The binder covers a mostly helical surface on a cyclase from Arthrobacter sp. Soil736. One side offers small side chains and a glutamine, followed by a proline-containing loop. The other sets a hydrophobic patch beside two acidic residues.

Target sequence, possibly one domain of the protein: MFTLQVSYPVRDYAAWKQAFDSDPAGRAASGARSTRVYRDADDENDVAVHLDFDTKDAAAAFLERLRANVWDNPDIMEPLMAAPPTARILEQVASENPVSG

Starting binder, a nanobody (VHH): DVQLQASGGGSVQAGGSLRLSCVASQNISRFVLLGWYRQVPGSQRERVALILVSLITLAGSVEGRFTISRDNAKNSIYLQMNNLKPEDSAVYYCRAYNGDSYWGQGTQVTVSS

Predicted structure:
Amino acid sequence: MFTLQVSYPVRDYAAWKQAFDSDPAGRAASGARSTRVYRDADDENDVAVHLDFDTKDAAAAFLERLRANVWDNPDIMEPLMAAPPTARILEQVASENPVSG
Amino acid sequence: DVQLQASGGGSVQAGGSLRLSCVASQNISRFVLLGWYRQVPGSQRERVALILVSLITLAGSVEGRFTISRDNAKNSIYLQMNNLKPEDSAVYYCRAYNGDSYWGQGTQVTVSS
């Protein structure tokens, strides 16, 4: 399993979240198994999005669409972003569930 | 397969007003970006007024003179242009964006001194 991790330093969380929910990059059709949205506990404008994919190629393909359709469009990014977003693709190599009791 | 129809252009004397309308063939709430751009021959198309979901952005040269608005029930966006100047003369294009760009056909605005 591969996770695309994106860091979004936004100007205003509520405005960013509305744009994110409209899905301009085609996240719904990306093959992502799940999407998780976080914000820093002390700074709501320090946002992170984690998307899980079955393959590295699927994660990379979505990142390429995200750049082409959203990040490379200053009419979208300039009003929403305080600083450029960053991304990395991680391979899951271990996982563990807590043991009861 | 979104179609945009722009209207409201015309000739006006400096200081006058015009209101542009753009009607979409689909529900405009599905677009992350709606707006108006303009182009003078020999120049790149420039941003005039945008609605990015809930945020409104105006070009500095039109601030205080132009107002963008939307009516989701009529699938329409509007550009109210007041105190027009000769430098506002251009073809105005409406745009809707959701990952793909859809453009209106353009409407000519001509402001004479």

Numbering runs sequentially along each chain, without an antibody scheme. All structures and effects on binding are computed predictions, not measurements.

At the start, the binder's CDR2 lies across both sides, with Leu52 on the patch formed by target Ile76, Pro79 and Leu80. Binder Tyr37 hydrogen-bonds to target Asp75, binder Arg47 and Arg95 form salt bridges with it, and Arg47 also pairs with target Glu78. Each candidate is made from the best design so far, called the reference, and compared with it.

## Candidate 1: N98Y

Asn98 in CDR3 only grazes target Asp23 and Pro24. With tyrosine there, the candidate comes out level in the prediction and is not kept. The new side chain rests on both residues and hydrogen-bonds to the Asp23 backbone, but binder Val32 leaves target Ala19 and Ser22. Gain and loss may cancel.

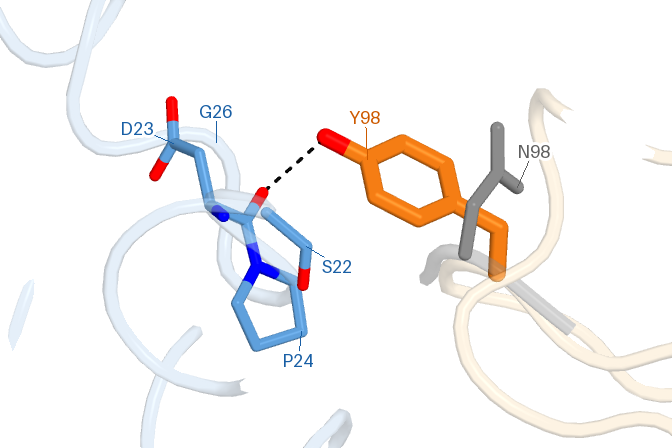
N98Y near target Asp23 and Pro24, with the old side chain gray, the new one orange and target residues blue. Throughout, dashed lines are the polar contacts of just the one model drawn; the description keeps to bonds found in a majority of the models.

## Candidate 2: V32M/L50F/R95K

Binder Val32, in CDR1, touches target Ala19, Ser22 and Pro24, while Leu50 in CDR2 and Arg95 in CDR3 meet target Asp75. The candidate is a poorer predicted binder. Met32 reaches target Ile76 and Phe50 stays against Asp75, but Lys95 makes no salt bridge. That lost charge pair is a plausible cause, though it is not tested alone.

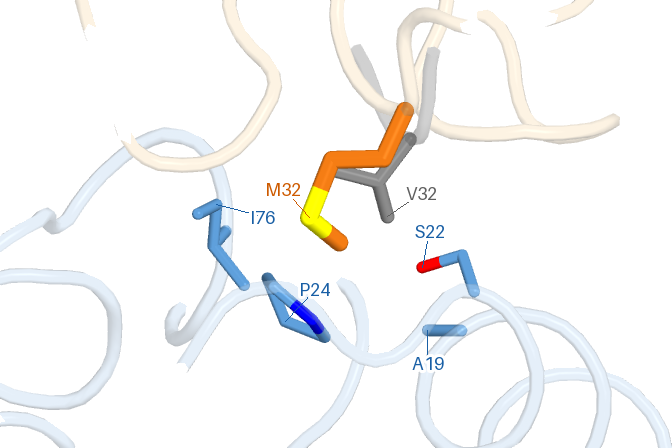
V32M among target Ala19, Ser22, Pro24 and Ile76.

## Candidate 3: V32M/T57V

Binder Val32, on target Ala19, Ser22 and Pro24, now changes together with CDR2 Thr57, which skims target Pro79. The pair comes out ahead in the prediction and is carried forward. Met32 trades Ser22 for target Ile76, and Val57 settles against Pro79. Both add nonpolar contact with the patch, so either could contribute.

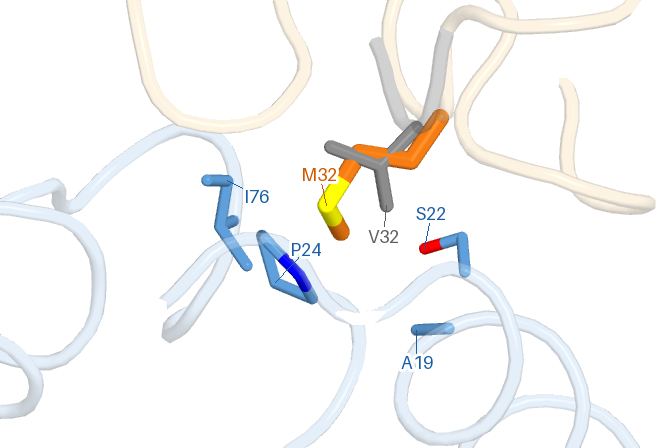
V32M beside target Ala19, Ser22, Pro24 and Ile76.

## Candidate 4: S54K

Ser54 in CDR2 hydrogen-bonds to target Gln18 through both side chain and backbone. Lysine gives a better predicted binder, which becomes the reference. Lys54 lies against Gln18 without those bonds, while binder Met32 loses target Ala19 and binder Leu55 loses target Pro79. These contacts do not explain the gain.

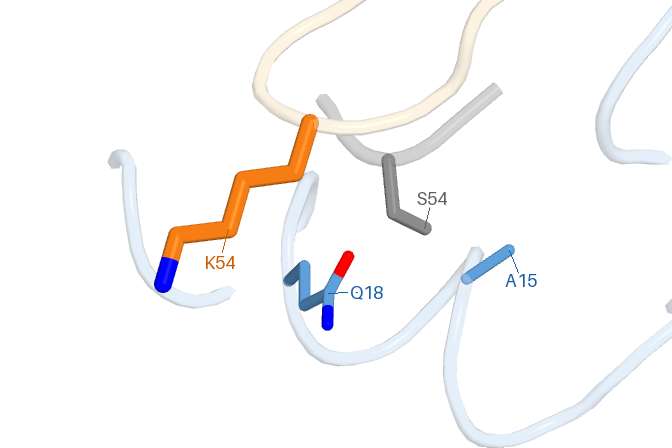
S54K beside target Ala15 and Gln18.

## Candidate 5: Y97F

Tyr97 in CDR3 hydrogen-bonds to the backbone of target Asn69 and leans on Asn69, Asn73 and Ile76. Without its hydroxyl, the design comes out behind in the prediction. Phe97 retains only Ile76, although new contacts form elsewhere. In this setting, the hydroxyl probably helps tether CDR3.

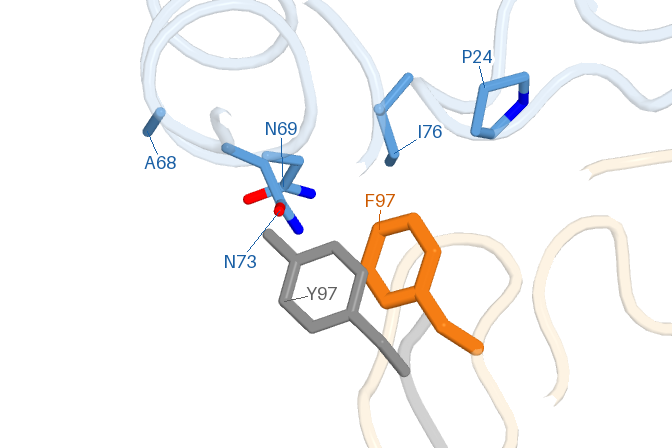
Y97F near target Asn69, Asn73 and Ile76.

## Candidate 6: L52K

Leu52 in CDR2 sits on target Ile76, Pro79 and Leu80. The lysine variant is a far poorer predicted binder. It cannot be placed reliably on the target, so its contacts are unknown. Burying a charge against nonpolar side chains is the likely penalty.

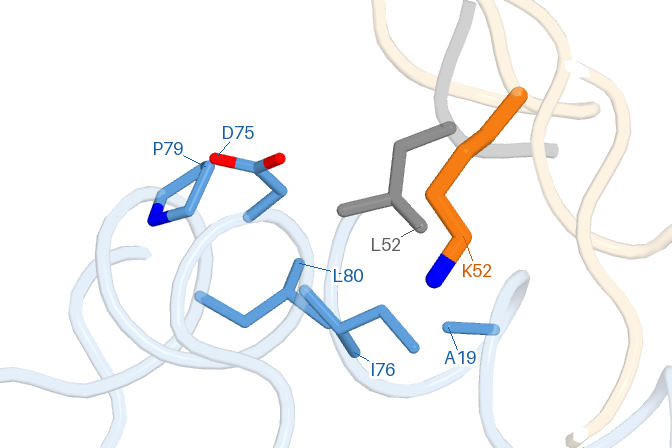
L52K laid onto the reference pose, near target Ile76, Pro79 and Leu80.

## Candidate 7: L33M/V57P

Leu33 in CDR1 brushes target Asn73, Asp75 and Ile76, and binder Val57 rests on target Pro79. This candidate falls far behind in the prediction, with no dependable arrangement of the complex. Proline may distort the CDR2 backbone, but methionine could share the blame.

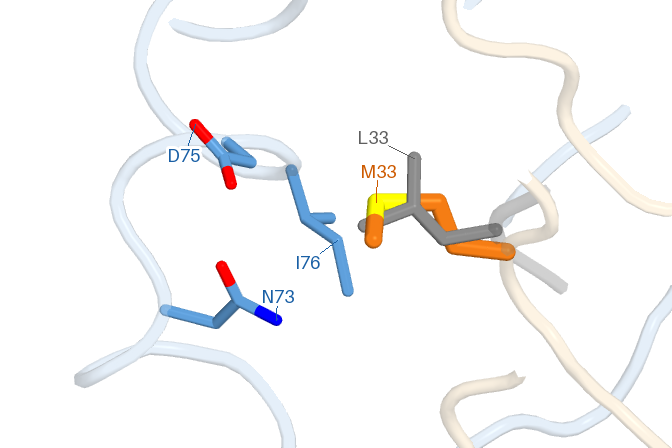
L33M near target Asn73, Asp75 and Ile76.

## Candidate 8: V57F/G99N

Binder Val57 covers target Pro79, while Gly99 in CDR3 scarcely reaches target Asn69. Replacing both yields a much poorer predicted binder. Asn99 gains a hydrogen bond to Asn69, but Phe57 finds no lasting contact. The ring may be too bulky for valine's place, though the two effects are not separated.

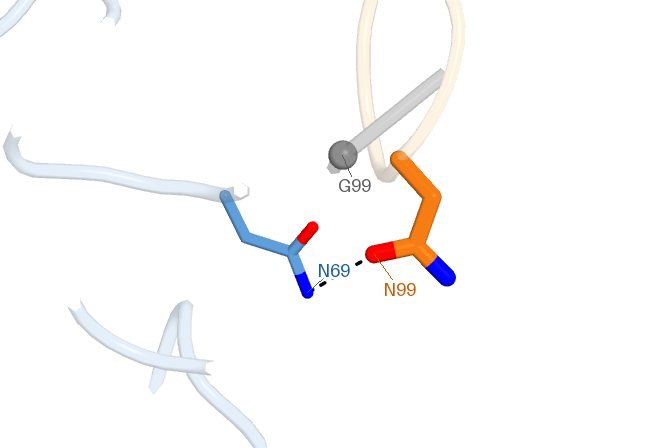
G99N beside target Asn69.

## Candidate 9: G99L

Binder Gly99, on the fringe of target Asn69, now changes alone. The prediction puts the candidate behind. Leu99 reaches target Pro24 and Ala25, while binder Tyr97 loses target Asn73. Fitting a branched hydrophobic group here may shift CDR3 unfavorably.

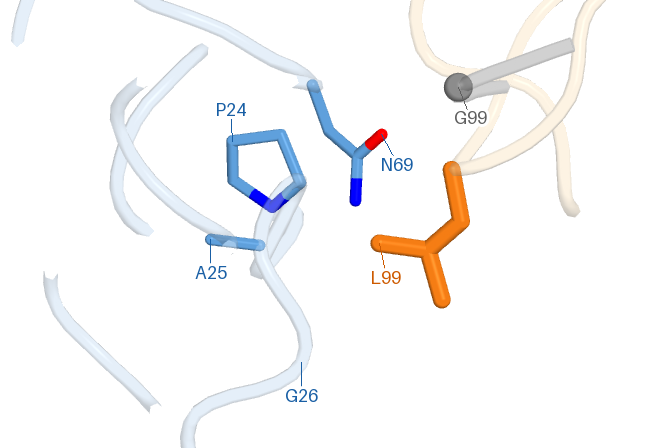
G99L near target Pro24, Ala25 and Asn69.

## Candidate 10: L52Y

An aromatic ring replaces binder Leu52 over target Ile76, Pro79 and Leu80. The result is a far poorer predicted binder, whose position on the target is uncertain. Tyrosine is uncharged, which suggests that size or shape also limits this site.

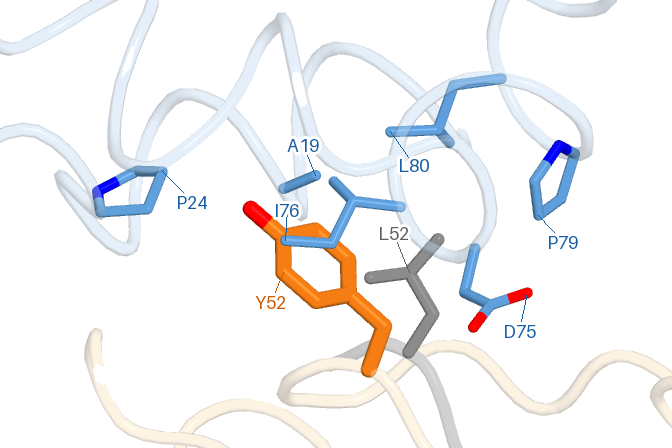
L52Y near target Ile76, Pro79 and Leu80.

## Candidate 11: L33T/K54G/G99S

Binder Lys54 lies on target Gln18. Binder Leu33 grazes target Asn73, Asp75 and Ile76, as binder Gly99 does target Asn69. Together the mutations come out far behind in the prediction. None of the new residues makes more than a glancing contact. Lost packing on Gln18 and a looser CDR2 are possible causes, neither isolated.

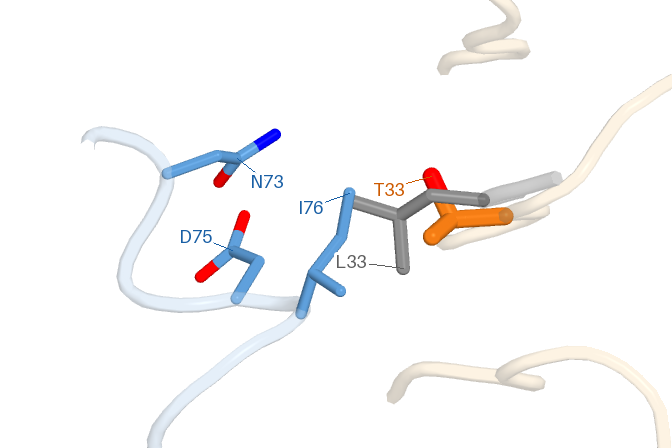
L33T near target Asn73, Asp75 and Ile76.

## Candidate 12: V57T

Binder Val57, against target Pro79, returns to the starting threonine. This reversion makes a much poorer predicted binder. Thr57 hardly meets Pro79, and binder Tyr97 loses target Asn73. Threonine resembles valine in shape but has a hydroxyl in place of a methyl, so the proline ring appears to favor a nonpolar neighbor. This supports a role for Val57 in candidate 3.

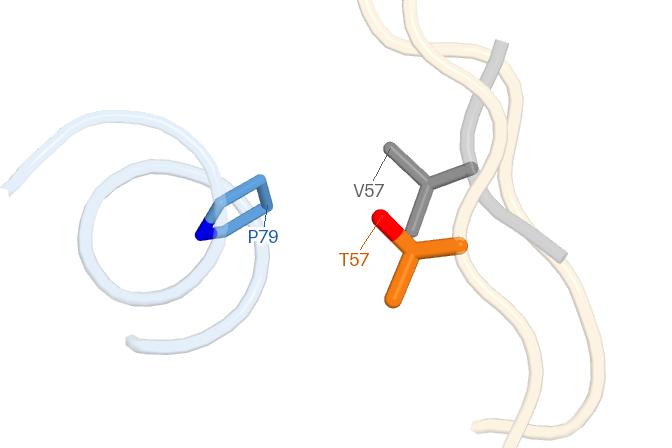
V57T beside target Pro79.

## Candidate 13: L52V/G99Q

Binder Leu52 spans target Ile76, Pro79 and Leu80, and binder Gly99 skims target Asn69. The candidate draws level in the prediction, so the reference stands. Val52 gives up Ile76, while Gln99 hydrogen-bonds to the backbone of target Asp23 and rests on Pro24. Other contacts shift both ways, including the loss of binder Lys54 from target Gln18, and may balance out.

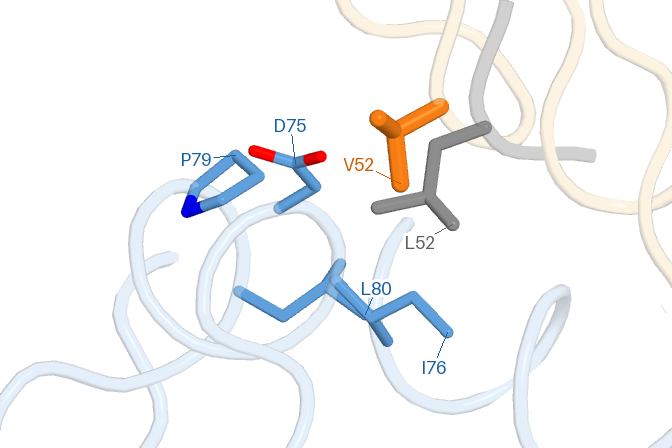
L52V near target Ile76, Pro79 and Leu80.

## Candidate 14: K54S/G99Q/S101D

Binder Lys54 leans on target Gln18. In CDR3, Gly99 just reaches target Asn69, and Ser101 has no consistent partner. The combination comes out ahead in the prediction and becomes the reference.

Ser54 recovers its hydrogen bonds to Gln18, Gln99 engages target Pro24 and the Asp23 backbone, and Asp101 makes no stable contact. Binder Met32, Leu33 and Leu55 pick up target Ala19, Asp75 and Pro79, respectively. Since lysine outdoes serine in candidate 4, the best residue at position 54 may depend on its company. No single mutation can take the credit.

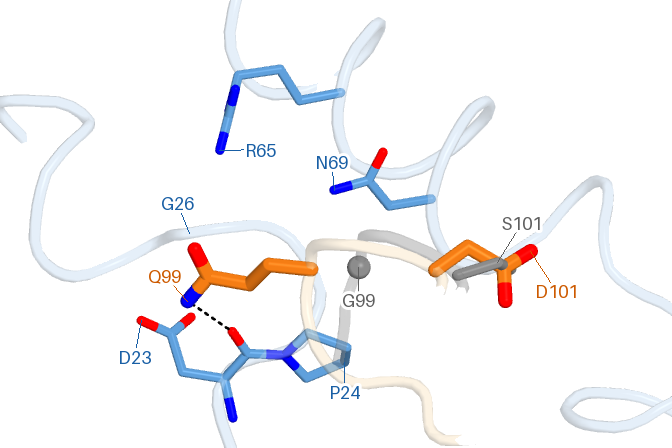
G99Q/S101D near target Asp23, Pro24, Arg65 and Asn69, with the old binder laid onto the new pose.

## Candidate 15: L52V/Y97F

Binder Leu52 covers the hydrophobic patch, while binder Tyr97 touches target Ile76 and bonds to the Asn69 backbone. The candidate is a comparable predicted binder and is not retained. Val52 loses Ile76, and Phe97 lies against Asn69 and Ile76 without the bond. Binder Gln99 adds a backbone-to-backbone hydrogen bond with target Pro24 and touches Gly26, perhaps supplying support that candidate 5 lacks.

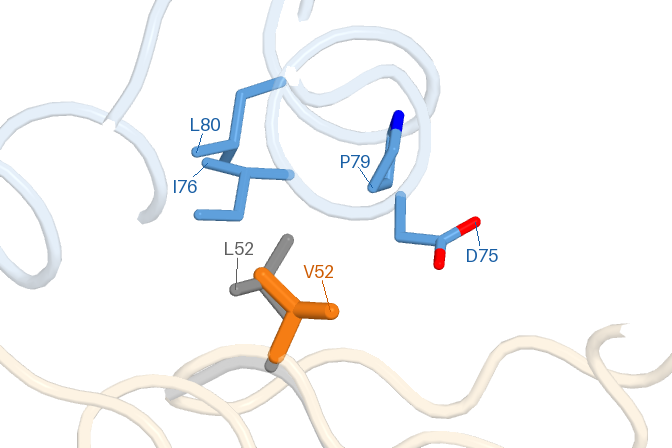
L52V beside target Asp75, Ile76, Pro79 and Leu80.

## Candidate 16: L52V

Binder Leu52, on target Ile76, Pro79 and Leu80, is shortened with no accompanying mutation. The prediction is essentially unchanged, and leucine stays. Val52 still meets Pro79 and Leu80, which suggests that reaching Ile76 from this position is dispensable.

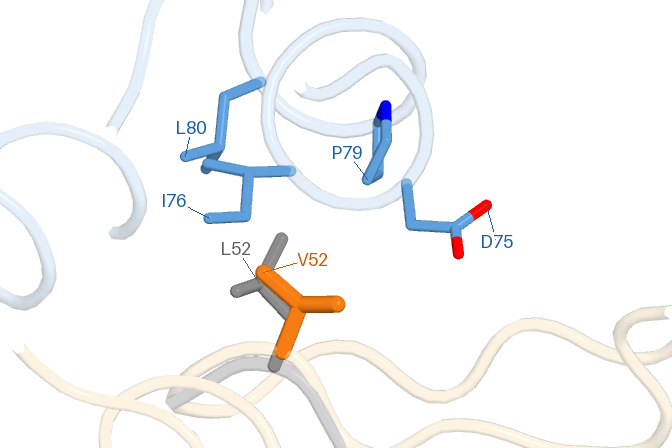
L52V facing target Ile76, Pro79 and Leu80.

## Candidate 17: S29T/L55I/Y97F

Ser29 in CDR1 has no regular contact, Leu55 in CDR2 touches target Ala15 and Pro79, and binder Tyr97 meets target Ile76 and the Asn69 backbone. The candidate comes out even in the prediction, leaving the reference in place. Thr29 remains unengaged, Ile55 keeps leucine's partners, and Phe97 rests on Asn69 and Ile76. New backbone hydrogen bonds from binder Gln99 to target Pro24 and Asn69 may again offset the missing hydroxyl.

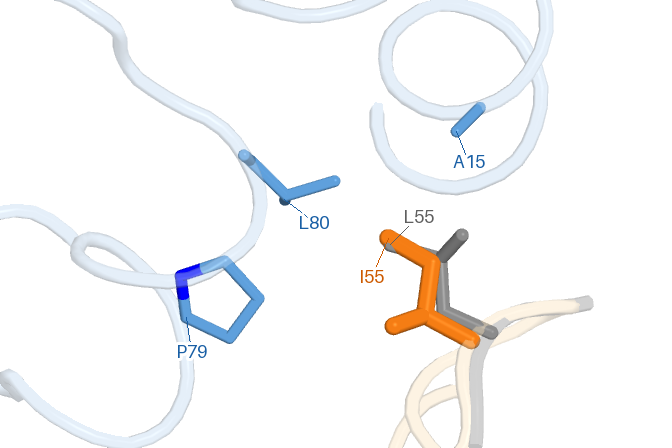
L55I near target Ala15, Pro79 and Leu80.

## What the target favors

The best design is candidate 14, which differs from the start by V32M/T57V/G99Q/S101D. It is a far better predicted binder than the starting nanobody, and its interface is modelled with confidence.

Final sequence: DVQLQASGGGSVQAGGSLRLSCVASQNISRFMLLGWYRQVPGSQRERVALILVSLIVLAGSVEGRFTISRDNAKNSIYLQMNNLKPEDSAVYYCRAYNQDDYWGQGTQVTVSS

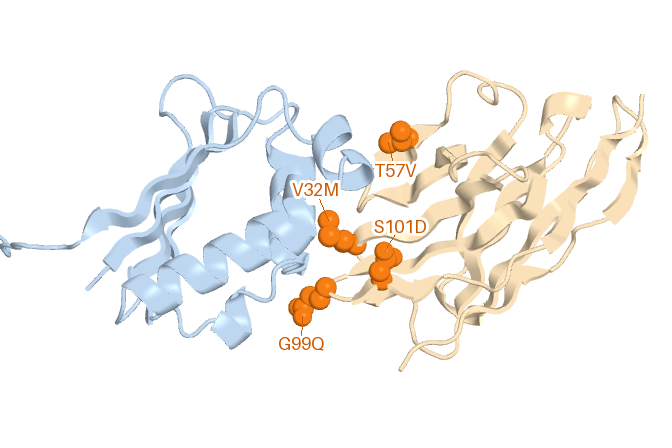
The final complex, with the target pale blue, the binder pale orange and side chains that differ from the start as orange spheres.

The predictions favor compact aliphatic side chains around target Pro79: leucine or valine at binder position 52, valine at 57, and leucine or apparently isoleucine at 55. Binder Met32 links target Ala19 and Pro24 to Ile76, although its own contribution is untested. The best design surrounds target Asp75 with binder Tyr37, Arg47 and Arg95, of which only the last is ever varied.

At the polar edges, the preferred residues depend on context. Serine or lysine at binder position 54 suits target Gln18. Binder Gln99 offers a hydrogen bond to the target loop's backbone, and binder position 97 tolerates phenylalanine for tyrosine only in candidates that carry Gln99.

The predictions disfavor lysine or tyrosine at binder position 52, threonine at 57 and leucine at 99. Proline or phenylalanine at 57, glycine at 54, lysine at 95 and replacements of Leu33 also warrant caution, though the evidence against them comes only from combined mutations.